The target was a HEAT repeat domain-containing protein from Pseudomonadota.

Target sequence: MNTEEALDFLSQNQPMPSDALLSQDKIDRYDEVRRYFIDNPDARAISLFLRSYGEGDGWGVYQLVEDFFYQCDPDDVKKEIKIILEDKNTPDSVRYWVTQISAAFSDEMFRAGLEISLGSENPDIKEAAEMTISILDE

Starting minibinder sequence: MSERDRRERLRRLLMERNLKARLRLVREEMGLNEIDDVREYFEDQIERFKRSREKGERDRAYRLELKEFRLEGSMEIMEEELRQ

This is the structural model for those sequences.
């Protein structure tokens, strides 16, 4: 696998299918792309991964994506998190995961976007926002 | 608290939150409403994972731990509901 193939895969999955429709082959490929970028950090993949989160937990793989973000410049990651959280059109699946991931980079710059998540009708998003804001306020 | 300790604490909190969201998905969207059906679903996920060929022994151990956590946690939630 090379960088262009890996970027192309993410670009075709914005977001990934819901867990109910997700094939084993597709999630295995996604995990392969995740491992590739952990070994070959590339800032172009930041937004693509953040926006890739489908409905569900990716058979446990989505929680592992943060290991890629830890290899990146935190300012690059935070900038994209803020953009996504402040966009009211962000799909619920993406908003849920990005709200949670923002707790890994805990920063006041996320507060406006976290207030949008807190106002969600989706109870999973609302609870994720409560958790993240609690961590921010510690 | 060190950066490593803070990341590990957060990872545990996310495991718990994602367990609840995952159980909700299985029950509401996949229609698995009975405790035995939910148990079988999570057990099948663990068996499929054990058969997979994966590199990286540490990543594999973590992913298995996550799947086992979801089975155990989901059963605890549903068993408590039955007692109520």
């Amino acid at each position: 696998m090379n960088t262009e193939e890996a970027l192309d895969f993410l670009s075709q999955n914005q977001p990934m299918p819901s867990d109910a429709l997700l094939s084993q082959d597709k999630i295995d490929r996604y995990d392969e792309v995740r491992r590739y970028f952990i070994d070959n950090p590339d800032a172009r993949a930041i937004s693509l991964f953040l926006r890739s989160y489908g409905e569900g937990d990716g058979w446990g793989v989505y929680q592992l994506v943060e290991d890629f973000f830890y290899q990146c410049d935190p300012d690059d990651v935070k900038k994209e998190i803020k953009i996504i959280l402040e966009d009211k059109n962000t799909p619920d699946s993406v908003r849920y995961w990005v709200t949670q991931i923002s707790a890994a980079f805990s920063d006041e710059m996320f507060r406006a976007g976290l207030e949008i998540s807190l106002g969600s009708e989706n109870p999973d998003i609302k609870e994720a926002a409560e958790m993240t804001i609690s961590i921010l306020d510690e | 608290m060190s950066e490593r300790d803070r990341r590990e604490r957060l990872r545990r909190l996310l495991m718990e939150r994602n367990l609840k969201a995952r159980l909700r998905l299985v029950r509401e969207e996949m229609g698995l409403n009975e405790i035995d059906d939910v148990r079988e679903y999570f057990e099948d996920q663990i068996e499929r994972f054990k058969r997979s060929r994966e590199k990286g022994e540490r990543d594999r151990a973590y992913r298995l731990e996550l799947k086992e956590f979801r089975l155990e946690g989901s059963m605890e939630i549903m068993e408590e509901e039955l007692r109520q």

All structures and changes in binding described here were computed, and none was measured.

R22L replaced an arginine in binder helix 1 that lay against target D19 and formed salt bridges with D19 and D57. The mutant was a far poorer predicted binder than the starting sequence, which remained the working design. It could not be placed reliably on the target, so the contacts of the leucine were unknown. This design may have depended on the arginine's pairing with the acidic target loops to hold its position.

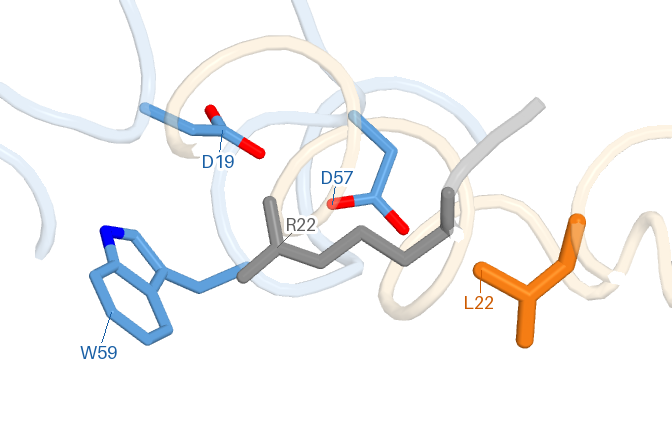
R22L overlaid on the earlier design's pose near target D19, D57 and W59, with the old side chain in gray, the new one in orange and target residues in blue. Only one of the repeated predictions is pictured each time, with dashes for its possible hydrogen bonds; a bond that most other predictions lack is treated as absent in the text.

R22T exchanged the same arginine, the partner of target D19 and D57, for a small polar residue. The calculation strongly disfavored it, and it was set aside. No dependable binding geometry emerged. Threonine can form hydrogen bonds, but its short, neutral side chain apparently could not stand in for arginine in this background.

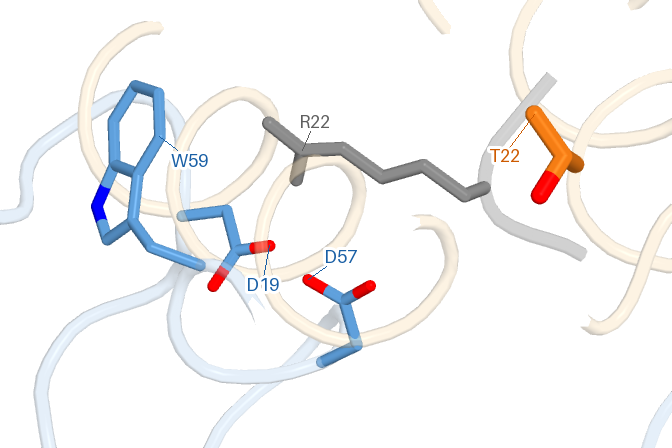
R22T superimposed on the earlier design's pose, with target D19, D57 and W59.

R22Y put a large aromatic side chain in place of the arginine that bridged to target D19 and D57. This mutation was expected to reduce affinity greatly, and binder R22 was retained. The position of the mutant on the target was again uncertain, leaving no contacts to interpret. Greater reach and a hydroxyl group were evidently not enough to compensate.

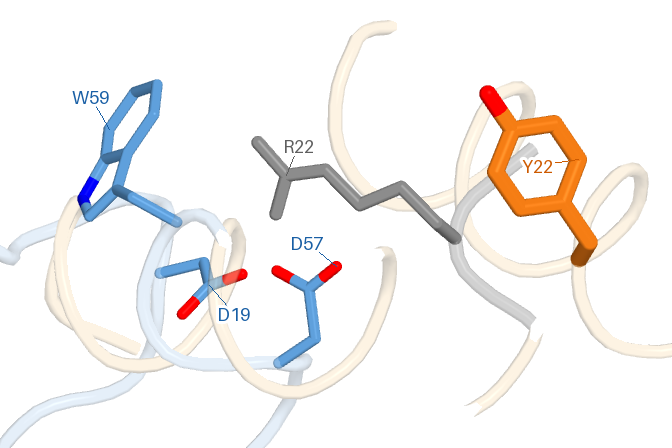
R22Y laid onto the earlier design's pose beside target D19, D57 and W59.

A21G removed a methyl group in binder helix 1 that rested on target Y96 and D124. The modelled interface deteriorated sharply, and the mutation was dropped. The complex had no well-defined arrangement, so the cause could only be inferred. Glycine would give up a small, close-fitting contact, and its flexible backbone also tends to weaken a helix.

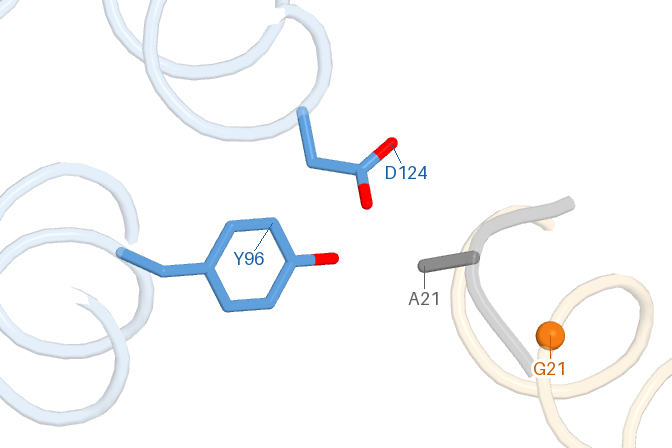
The A21G site with target Y96 and D124.

K67L, in binder helix 3, replaced a lysine that donated a hydrogen bond to the backbone of target W59. The mutant was a better predicted binder and became the working design. The leucine only grazed W59, while binder R48 came to lie against that tryptophan. The benefit may have come from this indirect contact or from leucine's preference for helices, since the new side chain itself added little packing against the target.

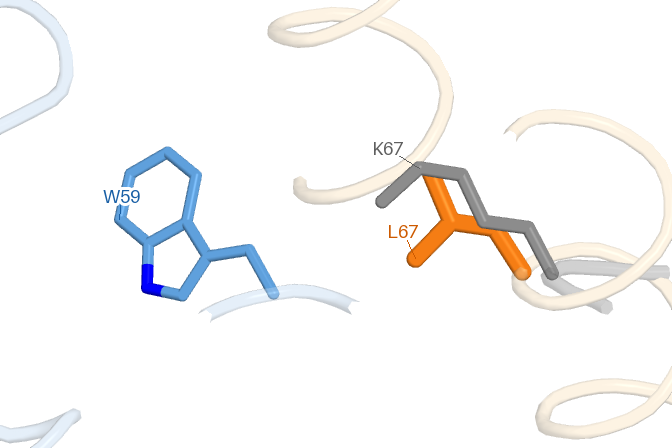
K67L shown beside target W59.

R17L changed a helix 1 arginine that lay across target Y96, Q100, E127 and A128 and formed a salt bridge with E127. The mutation was predicted to stabilize the complex and was carried forward with K67L. The leucine kept contact with target Q100, E127 and A128 and also reached M131. Binder K20 took over the salt bridge to E127, binder R6 hydrogen-bonded to the backbone of target A104, and binder R22 shifted its packing from target D19 to G56. A compact hydrophobic residue probably suited the surface around A128 and M131, particularly with a nearby lysine available to satisfy the glutamate.

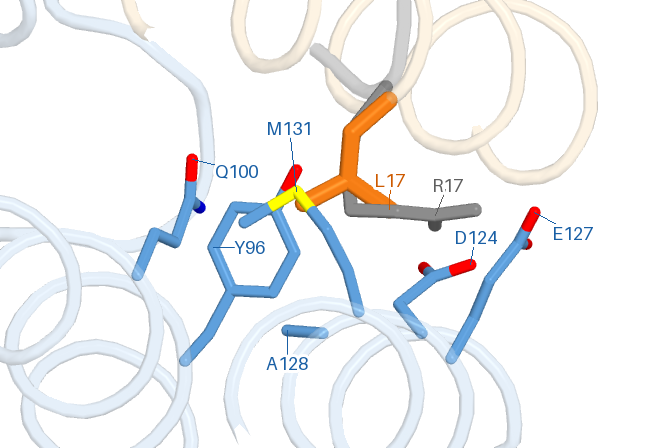
R17L among target Y96, Q100, D124, E127, A128 and M131.

L14Q/L66I altered both a helix 1 leucine that touched target Q63, Q100 and M131 and a helix 3 leucine that sat on target G60. The modelled interface improved, and both mutations entered the working design. Binder Q14 lay against Q63 and hydrogen-bonded to Q100, and binder I66 contacted Q63 instead of G60. In addition, binder L17 reached target Y96, and binder R22 regained its packing with target D19. An amide could plausibly suit a site flanked by glutamines, but the gain could not be assigned to either mutation alone.

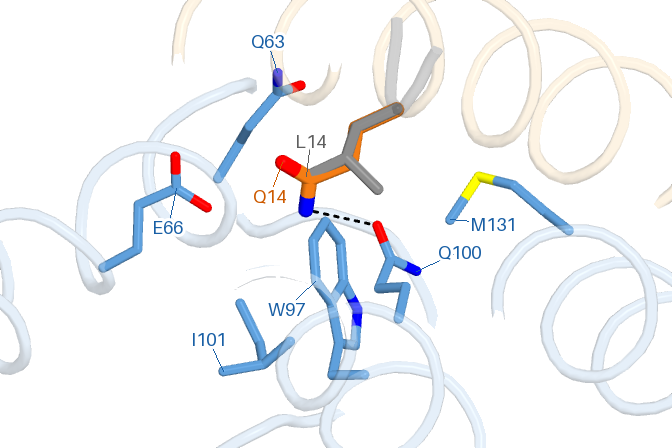
L14Q with target Q63, E66, W97, Q100, I101 and M131.

R6K substituted lysine for a helix 1 arginine that by then made only glancing contact with target A103 and A104. Predicted binding was essentially unchanged, and the working design kept R6. The lysine had no persistent partner on the target, although binder L67 settled against target W59. Position 6 appeared to be peripheral, with little to distinguish the two basic residues.

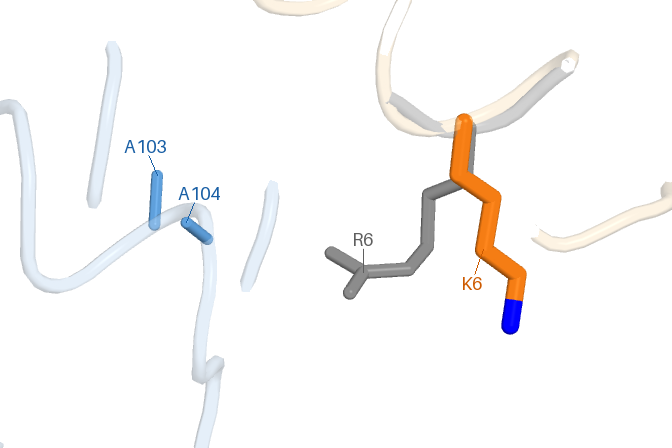
R6K near target A103 and A104.

R24K changed a helix 1 arginine that rested against target P123 and D124 and formed a salt bridge with D124. The calculation disfavored this mutant, and it was not kept. Lysine preserved the salt bridge but not the packing, and binder A21 lost contact with target Y96. New contacts of binder M30 with target A20 and binder L67 with target W59 did not offset this. The broad guanidinium group of arginine therefore seemed to supply a fit that positive charge alone could not.

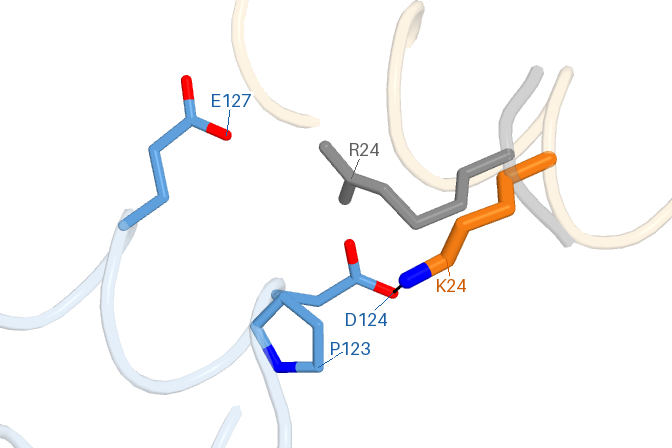
R24K with target P123, D124 and E127.

R7L/M15H combined two changes in helix 1, at an arginine that lay against target Y70 and a methionine that only brushed target Q63. The pair was expected to reduce affinity and was rejected. Binder L7 made scant contact with Y70, whereas binder H15 and R70 each hydrogen-bonded to Q63. Binder R11 lost its backbone hydrogen bond to Q63, binder Q14 its packing with Q63, and binder R22 its contact with target G56. Either the looser fit at Y70 or the exchange of partners around Q63 could have been responsible.

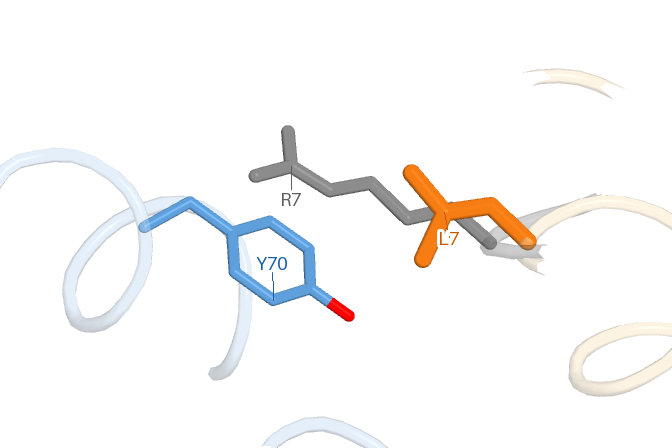
The R7L mutation beside target Y70.

L17F enlarged the binder leucine that nestled among target Y96, Q100, E127, A128 and M131. It was predicted to destabilize the complex severely, so L17 stayed. Despite its size, the phenylalanine contacted only E127 and A128, and binder Q14 lost its hydrogen bond to Q100. Farther away, binder R63 gave up a hydrogen bond to the backbone of target W59 and gained a salt bridge with target D31. The rigid ring was probably too bulky for the space that leucine filled, suggesting that shape mattered here as well as hydrophobicity.

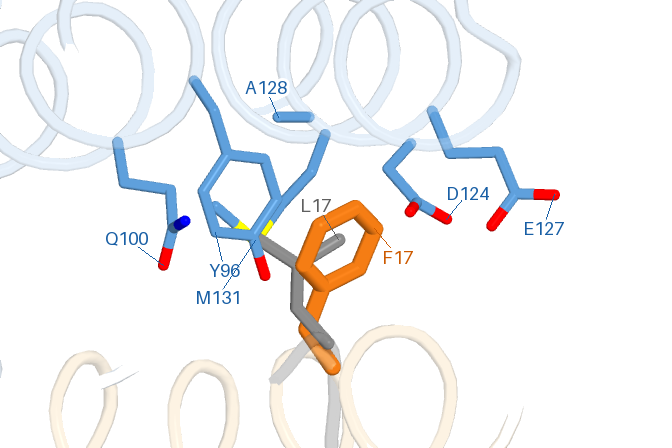
L17F surrounded by target Y96, Q100, D124, E127, A128 and M131.

Q14M placed a flexible nonpolar residue where the binder glutamine had touched target Q63 and hydrogen-bonded to target Q100. The modelled interface neither improved nor deteriorated appreciably, and Q14 was retained. Methionine fitted against target Q63, W97 and Q100. Meanwhile, binder L17 lost contact with target M131, and binder R22 lost both its packing and its salt bridge with target D19. The added nonpolar contact may have roughly balanced these losses and the missing hydrogen bond.

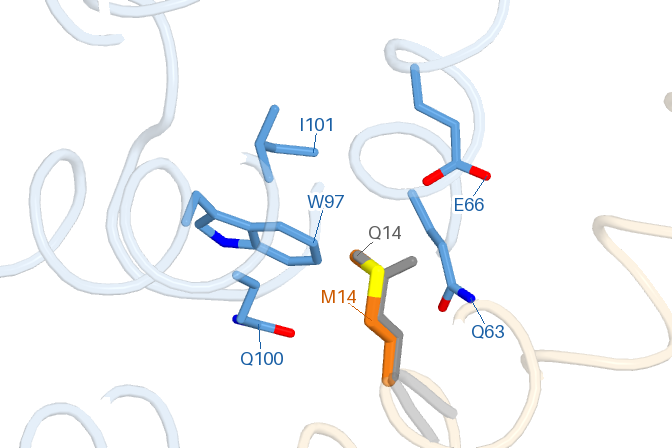
Q14M with target Q63, E66, W97, Q100 and I101.

Q14N shortened the same glutamine, the neighbor of target Q63 and Q100, by one methylene group. The calculation showed no clear preference, leaving the working design as it was. Asparagine touched Q100 without hydrogen-bonding to it. Binder R22 no longer lay against target D57, and binder Y62 lost a hydrogen bond to Q63. Together with the methionine mutant, this suggested that position 14 was tolerant and that its hydrogen bond to Q100 was dispensable.

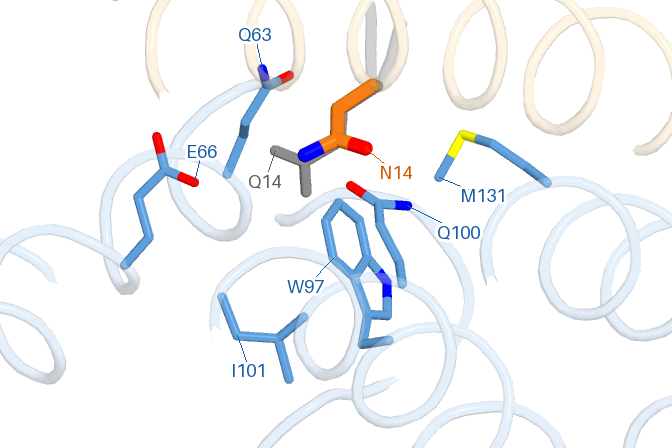
Q14N with target Q63, E66, W97, Q100, I101 and M131.

E29K reversed the charge of a helix 1 glutamate that had no lasting target contact in the working design, although it had been near target E55 in the starting complex. Expected affinity stayed about the same, and the mutation was not adopted. The lysine formed a salt bridge with E55, while binder R24 replaced binder K20 as the partner of target E127. The new ion pair may have been worth little because such pairs compete with water at the edge of an interface.

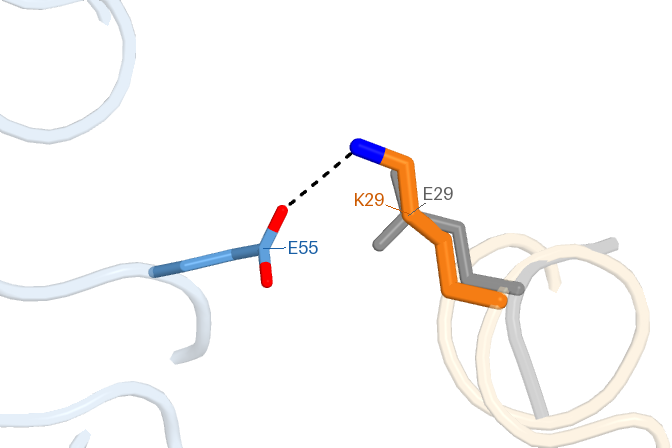
E29K shown with target E55.

R22I introduced a β-branched hydrophobic residue at the binder arginine that now contacted target D19, G56 and D57 and formed a salt bridge with D19. The mutant was favored by the calculation and became the working design. Isoleucine lay against G56 and D57 with no salt bridge. Binder M30 gained contact with target A20, binder R48 left target W59, and binder E54 came near the like-charged target D28. Close packing against the loop at G56 may have been sufficient once other mutations had secured the interface. Because leucine, threonine and tyrosine had been tested only in the starting sequence, the contrast with them could reflect the background, the shape of isoleucine, or both.

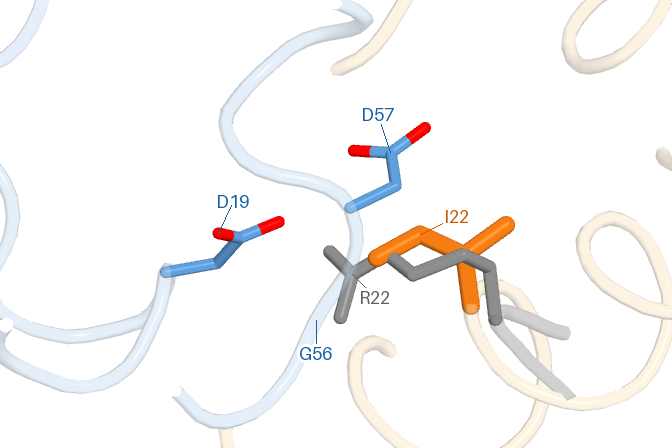
R22I beside target D19, G56 and D57.

R7I replaced the helix 1 arginine that leaned on target Y70. The mutant was a comparable predicted binder, and R7 was left in place. Isoleucine maintained the contact with Y70, binder L25 gained one with target D19, and binder N18 lost its packing with target Y96. The tyrosine thus seemed to need a surface to rest against more than a positive charge. This also made loss of charge an unlikely sole explanation for the R7L/M15H result, although it did not isolate the effect of M15H.

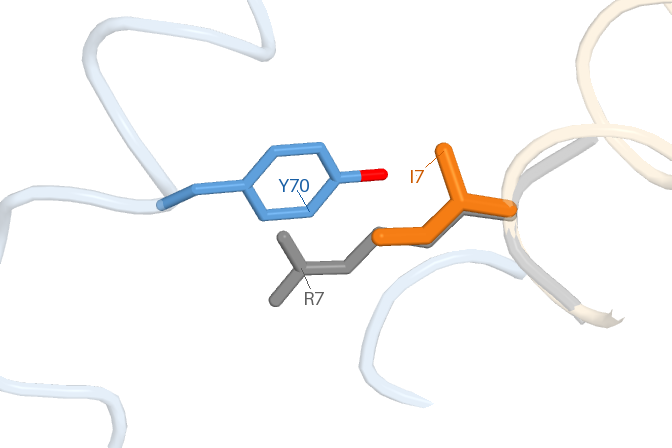
R7I next to target Y70.

The best design overall carried L14Q/R17L/R22I/L66I/K67L. It was a far better predicted binder than the starting sequence, and its interface was modelled with confidence.

Final sequence: MSERDRRERLRRLQMELNLKAILRLVREEMGLNEIDDVREYFEDQIERFKRSREKGERDRAYRLEILEFRLEGSMEIMEEELRQ

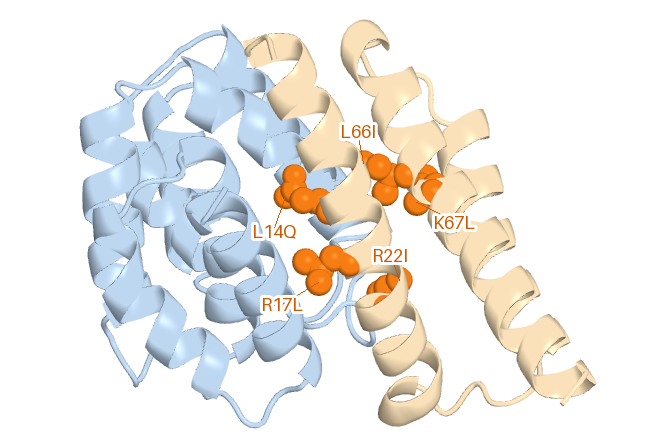
The whole final complex, with the target in pale blue, the binder in pale orange and the side chains that differ from the start as orange spheres.

Taken together, the predictions favored a binder whose helix 1 fitted closely against target Y96, Q100 and the stretch from P123 to M131. The clearest preferences were for a medium-sized aliphatic residue at binder position 17, where leucine surpassed arginine and phenylalanine, for alanine over glycine at 21, and for arginine over lysine at 24, where it supplied both packing and a salt bridge to target D124. At binder position 22, isoleucine against target G56 and D57 was preferred in the improved background, whereas the starting sequence tolerated none of the replacements tried for arginine. Position 14 accepted glutamine, methionine or asparagine, and position 7 accepted arginine or isoleucine against target Y70. In helix 3, leucine was favored over lysine at 67, while I66 was supported only in combination with Q14.

Several unmutated residues also lined the final modelled interface, although their importance was not tested. Binder L10 covered target A103 and A104, N18 hydrogen-bonded to target Y96 and Q100, and R63 lay along target G60, V61 and L64. Binder R9, K20, D59 and R70 formed salt bridges with target E138, E127, R34 and D57, respectively. The calculations gave no clear reward for lysine at binder position 6 or 29, and they argued against phenylalanine at 17, glycine at 21, lysine at 24, the R7L/M15H combination, and leucine, threonine or tyrosine at 22 in the starting background.